Editing an antibody Fv against HesB

The target is the Fe-S cluster assembly protein HesB from Pseudonocardiales bacterium.

Target sequence: MLTVTEAAARAINSLVTKNQMPEGAGLRIAPQSHTTRSEGLGLSIAAHPADDDTVLETHDGAKVFLASNVVYDLHEQQLDVEPLGEEEVRFFVDRRPKD

Starting design, numbered sequentially along each chain: VH: EVQLVESGGGLIQPGGSLRLSCVVSGFTRGKAASSWIRQAPGKGLEWVSVINVGGKTYYADSVKGRFTISRDSSQNTLYLQMNSLRAEDTAVYYCARLYSFAVAWGQGTLVTVSS VL: DIQMTQSPSPLSASVGDRVTITCQASQDIDNYLNWYQQKPGKAPKLLIHDAALLAAGVPSRFSGSGSGTDFTFTISSLQPEDIATYYCQQDYTDRLTFGGGTKVEIK

Backbone model:
Amino acid sequence: MLTVTEAAARAINSLVTKNQMPEGAGLRIAPQSHTTRSEGLGLSIAAHPADDDTVLETHDGAKVFLASNVVYDLHEQQLDVEPLGEEEVRFFVDRRPKD
Amino acid sequence: EVQLVESGGGLIQPGGSLRLSCVVSGFTRGKAASSWIRQAPGKGLEWVSVINVGGKTYYADSVKGRFTISRDSSQNTLYLQMNSLRAEDTAVYYCARLYSFAVAWGQGTLVTVSS
Amino acid sequence: DIQMTQSPSPLSASVGDRVTITCQASQDIDNYLNWYQQKPGKAPKLLIHDAALLAAGVPSRFSGSGSGTDFTFTISSLQPEDIATYYCQQDYTDRLTFGGGTKVEIK
């Protein structure tokens, strides 16, 4: 199952709060259908999960919604963040570290 | 922190060639699409080219067949090979890395094509 | 390509005014629309992504709305530092077309 780092969980909570999303909102991961990331995962902020989404909740209360057709591909993967600037981060998914 | 630095701009005559580079400094994990965007003096932003996460490339009609986007597979360097340059290609050329909720931009490099 | 039509272009307003810029796409682009701010001599800065979500560090006086073909960007109370040119840009396709831009000036 996808692992969510503490840094990623905090970033999700920050985005949800900054954008005044309703209670239960989270980060949704689904296939990209029509973007420059057409062979990658699509990340979005969603007010609620779609009907068939798998819902993950972190210790810090951050929610992550996995579209049913990406759950298998996210096995043994990790959602993490890297800083881009003073206040900006990027989300990415890569293989969970062994150590 | 991620930084993008363009280089390779300059003054060239019509029909000439230039190769632009964009070096990403700092650690970046995972893959991201990268793009070139240009801005002629006093004009708006114009998308030029993109290489997507999967490595597929796309070009604005105005540059297709003359420009080639590529990237170093082992490095965070993006390239734009510009051939058969025309006066209308005169612009500041920006590189950009495209993330889900953010875009990192370089500061731009000036290309002047003067007949 | 997807054509992005911005209006108005240009726009004059007073400090404290509510400023509204619209962007129309030539086809349905869902919410795959970004708004950028560019000041003279600087690279563009992302303000709004996915039509309505503020990028990090962006003041709450900026907002976006819309989906499909019609999108709106609003500055709730114009500040002197908001003098810039604003661009919409679609990333629904891999051909990342921009609107023509809206230069916002103080009266």

All structures and binding effects here are predicted by computer rather than measured.

Problem. In terms of binding, is heavy S100Y an improvement or a regression over the starting design?

Solution. A predicted improvement, and it becomes the working design. Heavy Ser100, in CDR-H3, touches only target Leu43. Tyrosine keeps that contact, reaches target Leu41 and Phe91, and hydrogen bonds to the Leu41 backbone. Its ring probably covers a hydrophobic patch that serine is too small to fill.

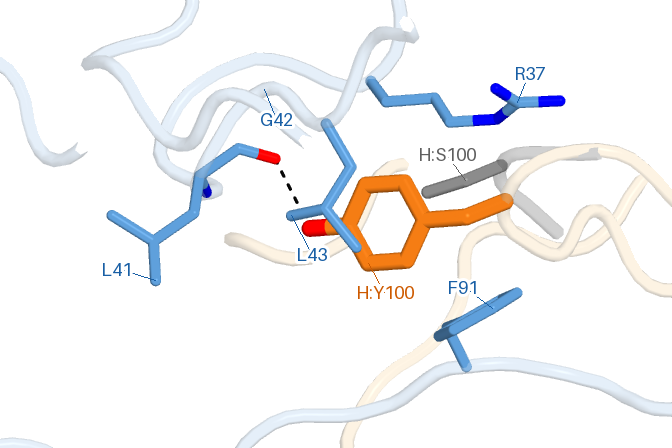
Heavy S100Y, with the old side chain gray, the new one orange, and target residues including Leu41, Leu43 and Phe91 blue. Throughout, dashed lines are the polar contacts of just the one model drawn; some don't hold up in repeat predictions, and the text doesn't count them.

Problem. Is the interaction with the target likely to be reinforced by heavy Y100L?

Solution. No, likely much undermined, so tyrosine stays. The variant cannot be placed reliably on the target, leaving its contacts unknown. Leucine is hydrophobic but has neither ring nor hydroxyl, which suggests that greasiness alone does not satisfy target Leu41, Leu43 and Phe91.

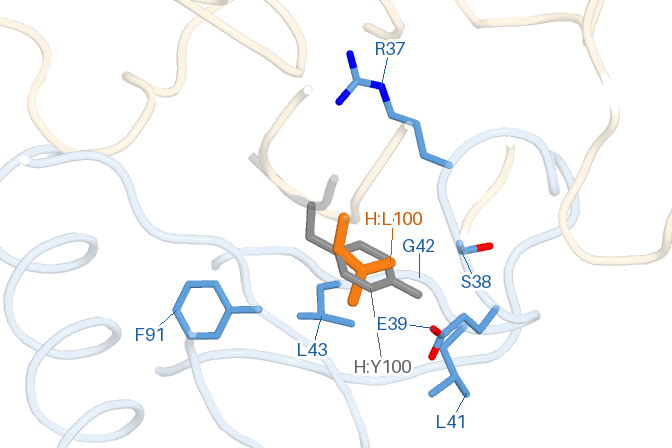
Heavy Y100L beside target Leu41, Leu43 and Phe91.

Problem. Is heavy Y99W + heavy Y100T + light L54I + light Y92A a gain or a loss for binding?

Solution. A large predicted loss, and the edits are dropped. Heavy Trp99 and light Ile54 keep their predecessors' contacts. Heavy Thr100 retains only target Leu43, while light Ala92 just grazes target His34, where tyrosine rested. These two smaller side chains are the likeliest causes, though the step does not separate them.

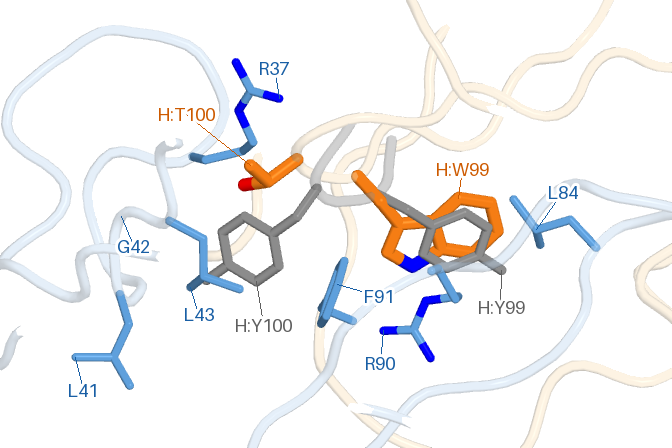
Heavy Y99W + heavy Y100T with target Leu43, Leu84, Arg90 and Phe91.

Problem. Is heavy K56N + heavy Y100V + light T93G + light D94N an improvement or a regression over the working design?

Solution. A large predicted regression, so nothing carries forward. Heavy Val100 touches target Leu43 and gains a backbone hydrogen bond to target Arg37, but gives up Leu41 and Phe91. The other edited positions change their contacts little, so the missing ring is the main suspect.

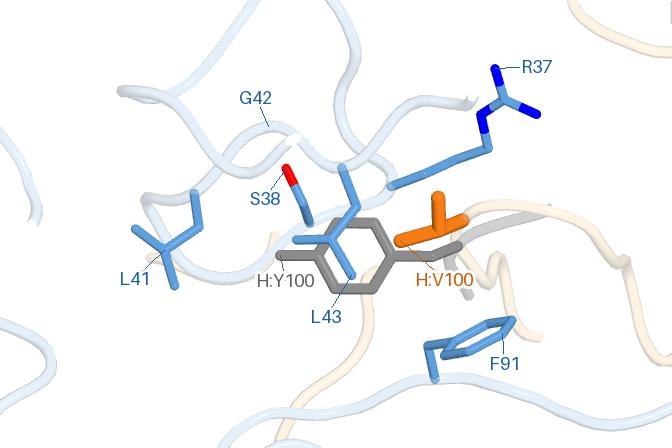
Heavy Y100V near target Arg37, Leu41, Leu43 and Phe91.

Problem. Is heavy Y100R likely to reinforce the interaction?

Solution. No, it is expected to undermine it severely and is discarded. No dependable bound structure emerges. Arginine has ample length, but its charge plausibly sits badly among the target's hydrophobic side chains that tyrosine covers.

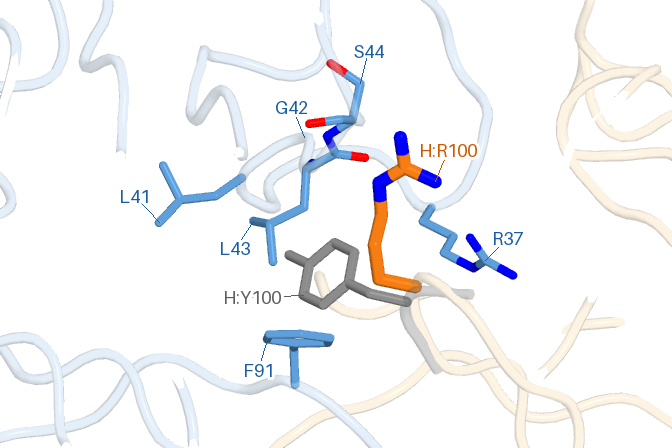
Heavy Y100R overlaid on the earlier pose, with target Leu41, Leu43 and Phe91.

Problem. Would you call heavy R29M a gain or a loss for binding?

Solution. A large computed loss, so arginine stays. Heavy Arg29, in CDR-H1, forms salt bridges with target Asp80 and Asp94 and lies against target Phe92. The variant's placement is uncertain, but neutral methionine cannot pair with those acids, so the charge probably matters.

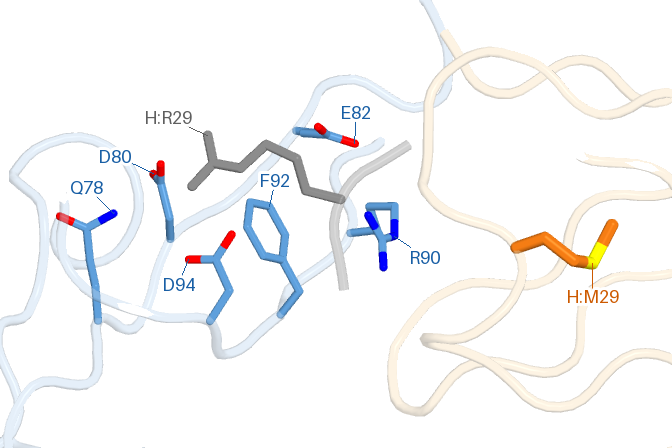
Heavy R29M overlaid on the earlier pose, with target Asp80, Phe92 and Asp94.

Problem. For binding, is light A55L an improvement or a regression?

Solution. A predicted improvement, and it joins the working design. Light Ala55, in CDR-L2, only brushes target Lys18; leucine also brushes Leu15 on the same helix. Elsewhere, heavy Leu98 gains a backbone hydrogen bond to target Arg37 and light Leu96 meets target Thr36, while light Ala56 leaves target Glu88. Extra hydrophobic reach may help, but these small shifts do not clearly explain the result.

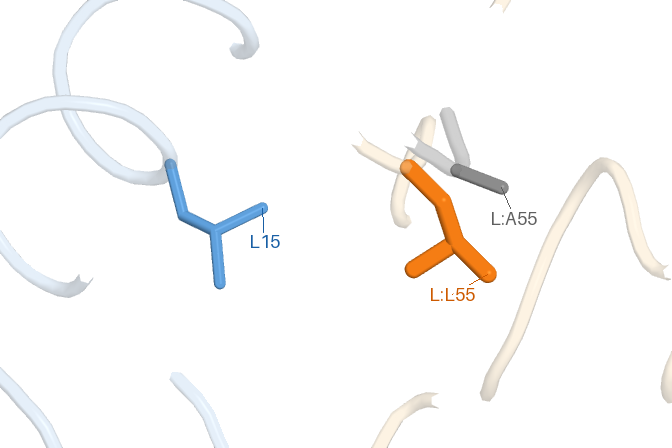
Light A55L beside target Leu15.

Problem. Is the interaction likely to be reinforced by heavy T28S + heavy R29Y + heavy Y99K + light Y92F?

Solution. No, likely greatly undermined, and the set is dropped. The model finds no trustworthy arrangement. Heavy Tyr29 lacks the charge for the salt bridges, and heavy Lys99 replaces a ring that lay against target Leu84 and Arg90, perhaps bringing like charges together. Either could hurt, and the two milder edits cannot be judged separately.

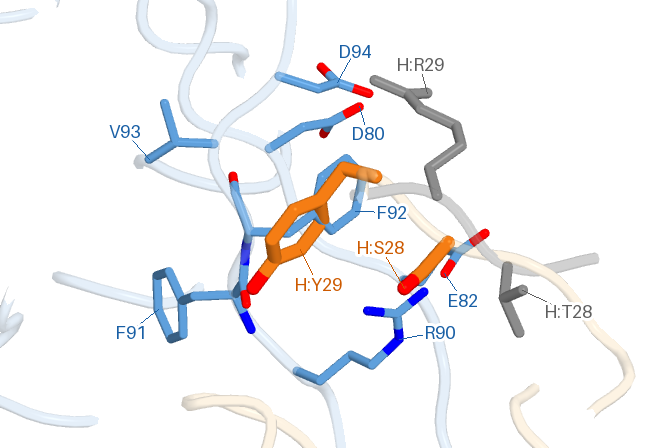
Heavy T28S + heavy R29Y overlaid on the earlier pose, with target Asp80, Glu82, Arg90 and Asp94.

Problem. With light Leu55 in place, is heavy Y100L a gain or a loss?

Solution. Again a large predicted loss, and tyrosine is kept. Heavy Tyr100 now contacts target Arg37 as well as Leu41, Leu43 and Phe91, while the leucine variant still has no reliable placement. The light chain edit apparently cannot compensate.

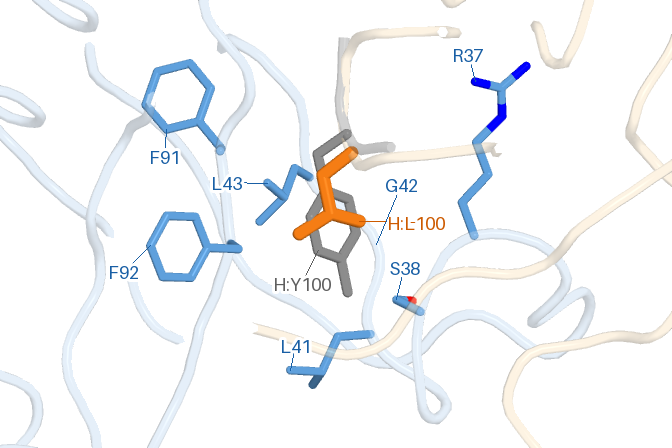
Heavy Y100L among target Arg37, Leu41, Leu43 and Phe91.

Problem. Is light A52F + light L54E + light D91S + light T93G an improvement or a regression over the working design?

Solution. A predicted improvement, and all four carry forward. In CDR-L2, light Phe52 rests on target Met21, whereas alanine only skimmed target Asn19. Light Glu54 keeps leucine's contacts with target Lys18 and Asn19 and adds a salt bridge to that lysine. In CDR-L3, light Ser91 and Gly93 make backbone hydrogen bonds to target Arg37, as heavy Leu98 and Tyr99 lose theirs; light Thr93's backbone bond to target His34 also goes. A ring beside methionine and an acid beside lysine are both plausible benefits, but no single edit can take the credit.

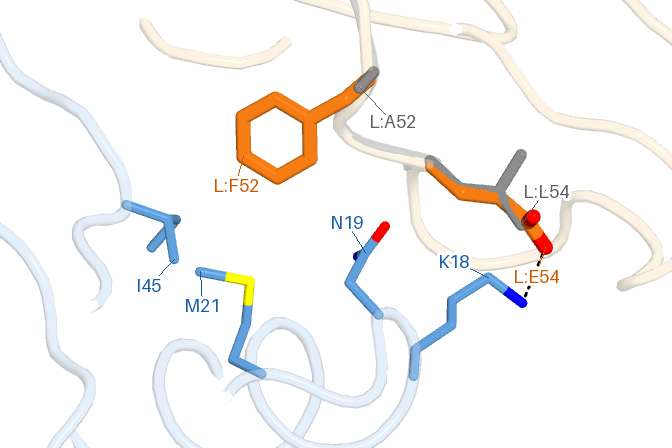
Light A52F + light L54E with target Lys18, Asn19 and Met21.

Problem. Is heavy K31R + heavy Y100H + light Y32D + light F52W likely to reinforce the interaction?

Solution. No, it is predicted to weaken it sharply, and none is kept. The new contacts cannot be read with confidence. Heavy His100 is smaller and more polar than tyrosine, and light Asp32 replaces a tyrosine that touched and hydrogen bonded to target His34. Light Trp52 might also crowd target Met21, so the cause remains open.

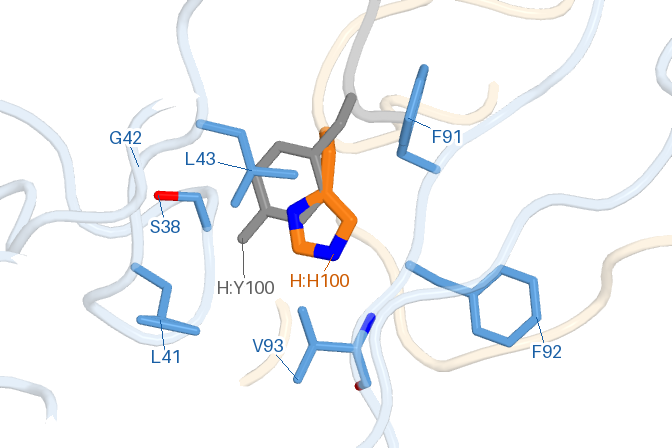
Heavy Y100H overlaid on the earlier pose, with target Leu41, Leu43 and Phe91.

Problem. In your view, is heavy Y100S a gain or a loss for the working design?

Solution. A large modelled loss, so the reversal is rejected. Serine holds only target Leu43, surrendering target Ser38, Gly42, Phe91 and the bond to the Leu41 backbone. Light Phe52 also parts from target Met21, and CDR-H2 loses contacts with target Thr36. The tyrosine may therefore help seat both chains.

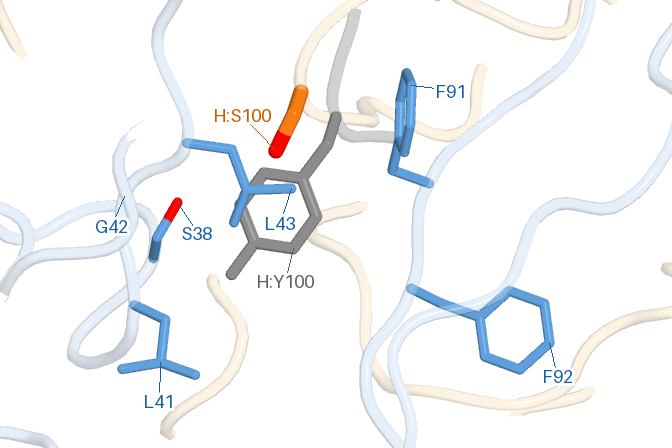
Heavy Y100S beside target Ser38, Leu41, Leu43 and Phe91.

Problem. In terms of binding, is heavy V103L + light Y32I + light F52L + light Y92W an improvement or a regression?

Solution. A large predicted regression, and the working design stands. Light Tyr32 and Tyr92 both lie against target His34 and hydrogen bond to it, the latter through backbone. Replacing both may disturb the fit around that loop, but with four edits and no credible bound structure this is only an inference.

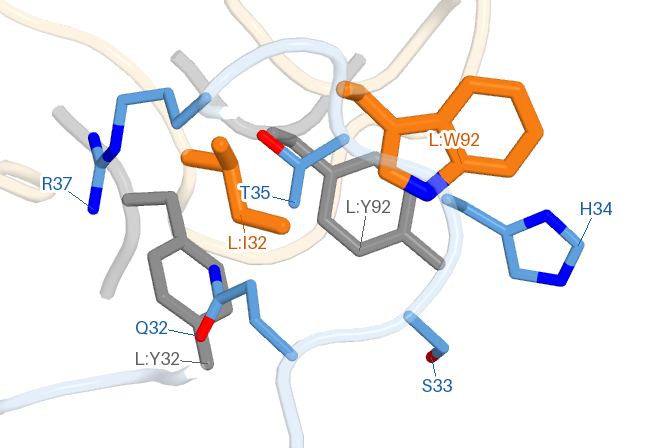
Light Y32I + light Y92W near target His34, Thr35 and Arg37.

Problem. Is the interaction likely to be reinforced by heavy L98R + heavy V103L + light S91D + light Y92L?

Solution. No, likely badly undermined, and the edits are set aside. The variant's position on the target is unresolved. Heavy Arg98 puts a positive charge where leucine grazed target Arg37, and light Leu92 removes a ring from target His34. Repulsion and poorer packing are both possible.

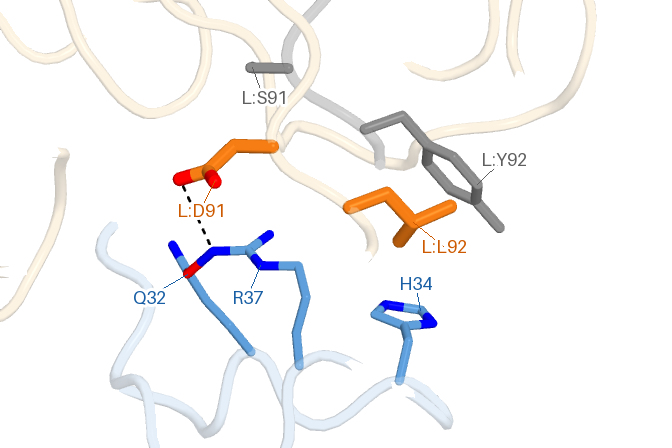
Light S91D + light Y92L with target Gln32, His34 and Arg37.

Problem. Is heavy A102G + light E54L + light S91D + light D94Y a gain or a loss for binding?

Solution. A large predicted loss, so the step is not adopted. Light Asp91 gains a salt bridge to target Arg37, but light Leu54 forfeits the one to target Lys18. Light Tyr94 still touches target Thr36 yet loses aspartate's hydrogen bonds to Thr35 and Thr36, and heavy Gly102 lets go of target Arg90. Together these losses seem to outweigh the new charge pair.

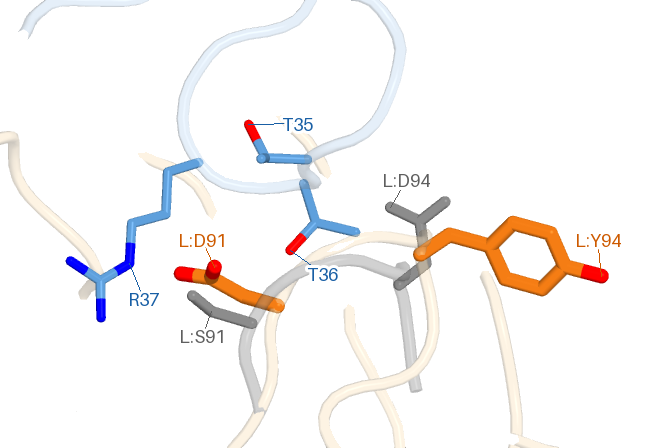
Light S91D + light D94Y beside target Thr35, Thr36 and Arg37.

The best design overall carries heavy S100Y + light A52F + light L54E + light A55L + light D91S + light T93G. It is predicted to bind far better than the start, with a confidently modelled interface.

Final design: VH: EVQLVESGGGLIQPGGSLRLSCVVSGFTRGKAASSWIRQAPGKGLEWVSVINVGGKTYYADSVKGRFTISRDSSQNTLYLQMNSLRAEDTAVYYCARLYYFAVAWGQGTLVTVSS VL: DIQMTQSPSPLSASVGDRVTITCQASQDIDNYLNWYQQKPGKAPKLLIHDAFLELAGVPSRFSGSGSGTDFTFTISSLQPEDIATYYCQQSYGDRLTFGGGTKVEIK

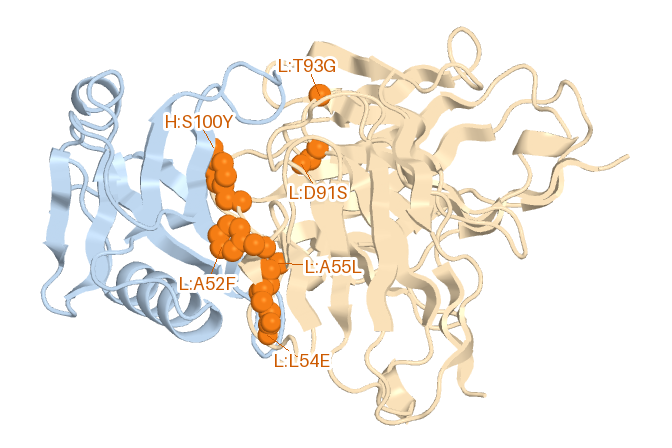
The whole final complex, with the target pale blue, the binder pale orange, and side chains that differ from the start as orange spheres.

The predictions favor, above all, tyrosine at heavy 100, covering target Leu43 and Phe91 and hydrogen bonding to the Leu41 backbone, and arginine at heavy 29, facing target Asp80 and Asp94. Heavy Phe101, never edited, extends the hydrophobic contact, while heavy Tyr99 lies against target Leu84 and Arg90.

On the light chain they favor leucine over alanine at 55. With evidence only from combined edits, they also favor phenylalanine at 52 beside target Met21, an acid at 54 for target Lys18, small residues at 91 and 93 near target Arg37, tyrosines at 32 and 92 around target His34, and aspartate at 94 for target Thr35 and Thr36. They argue against small, aliphatic or charged replacements for heavy Tyr100, against neutralizing heavy Arg29, and, less directly, against stripping rings and hydrogen bonds from the target's His34 to Arg37 loop.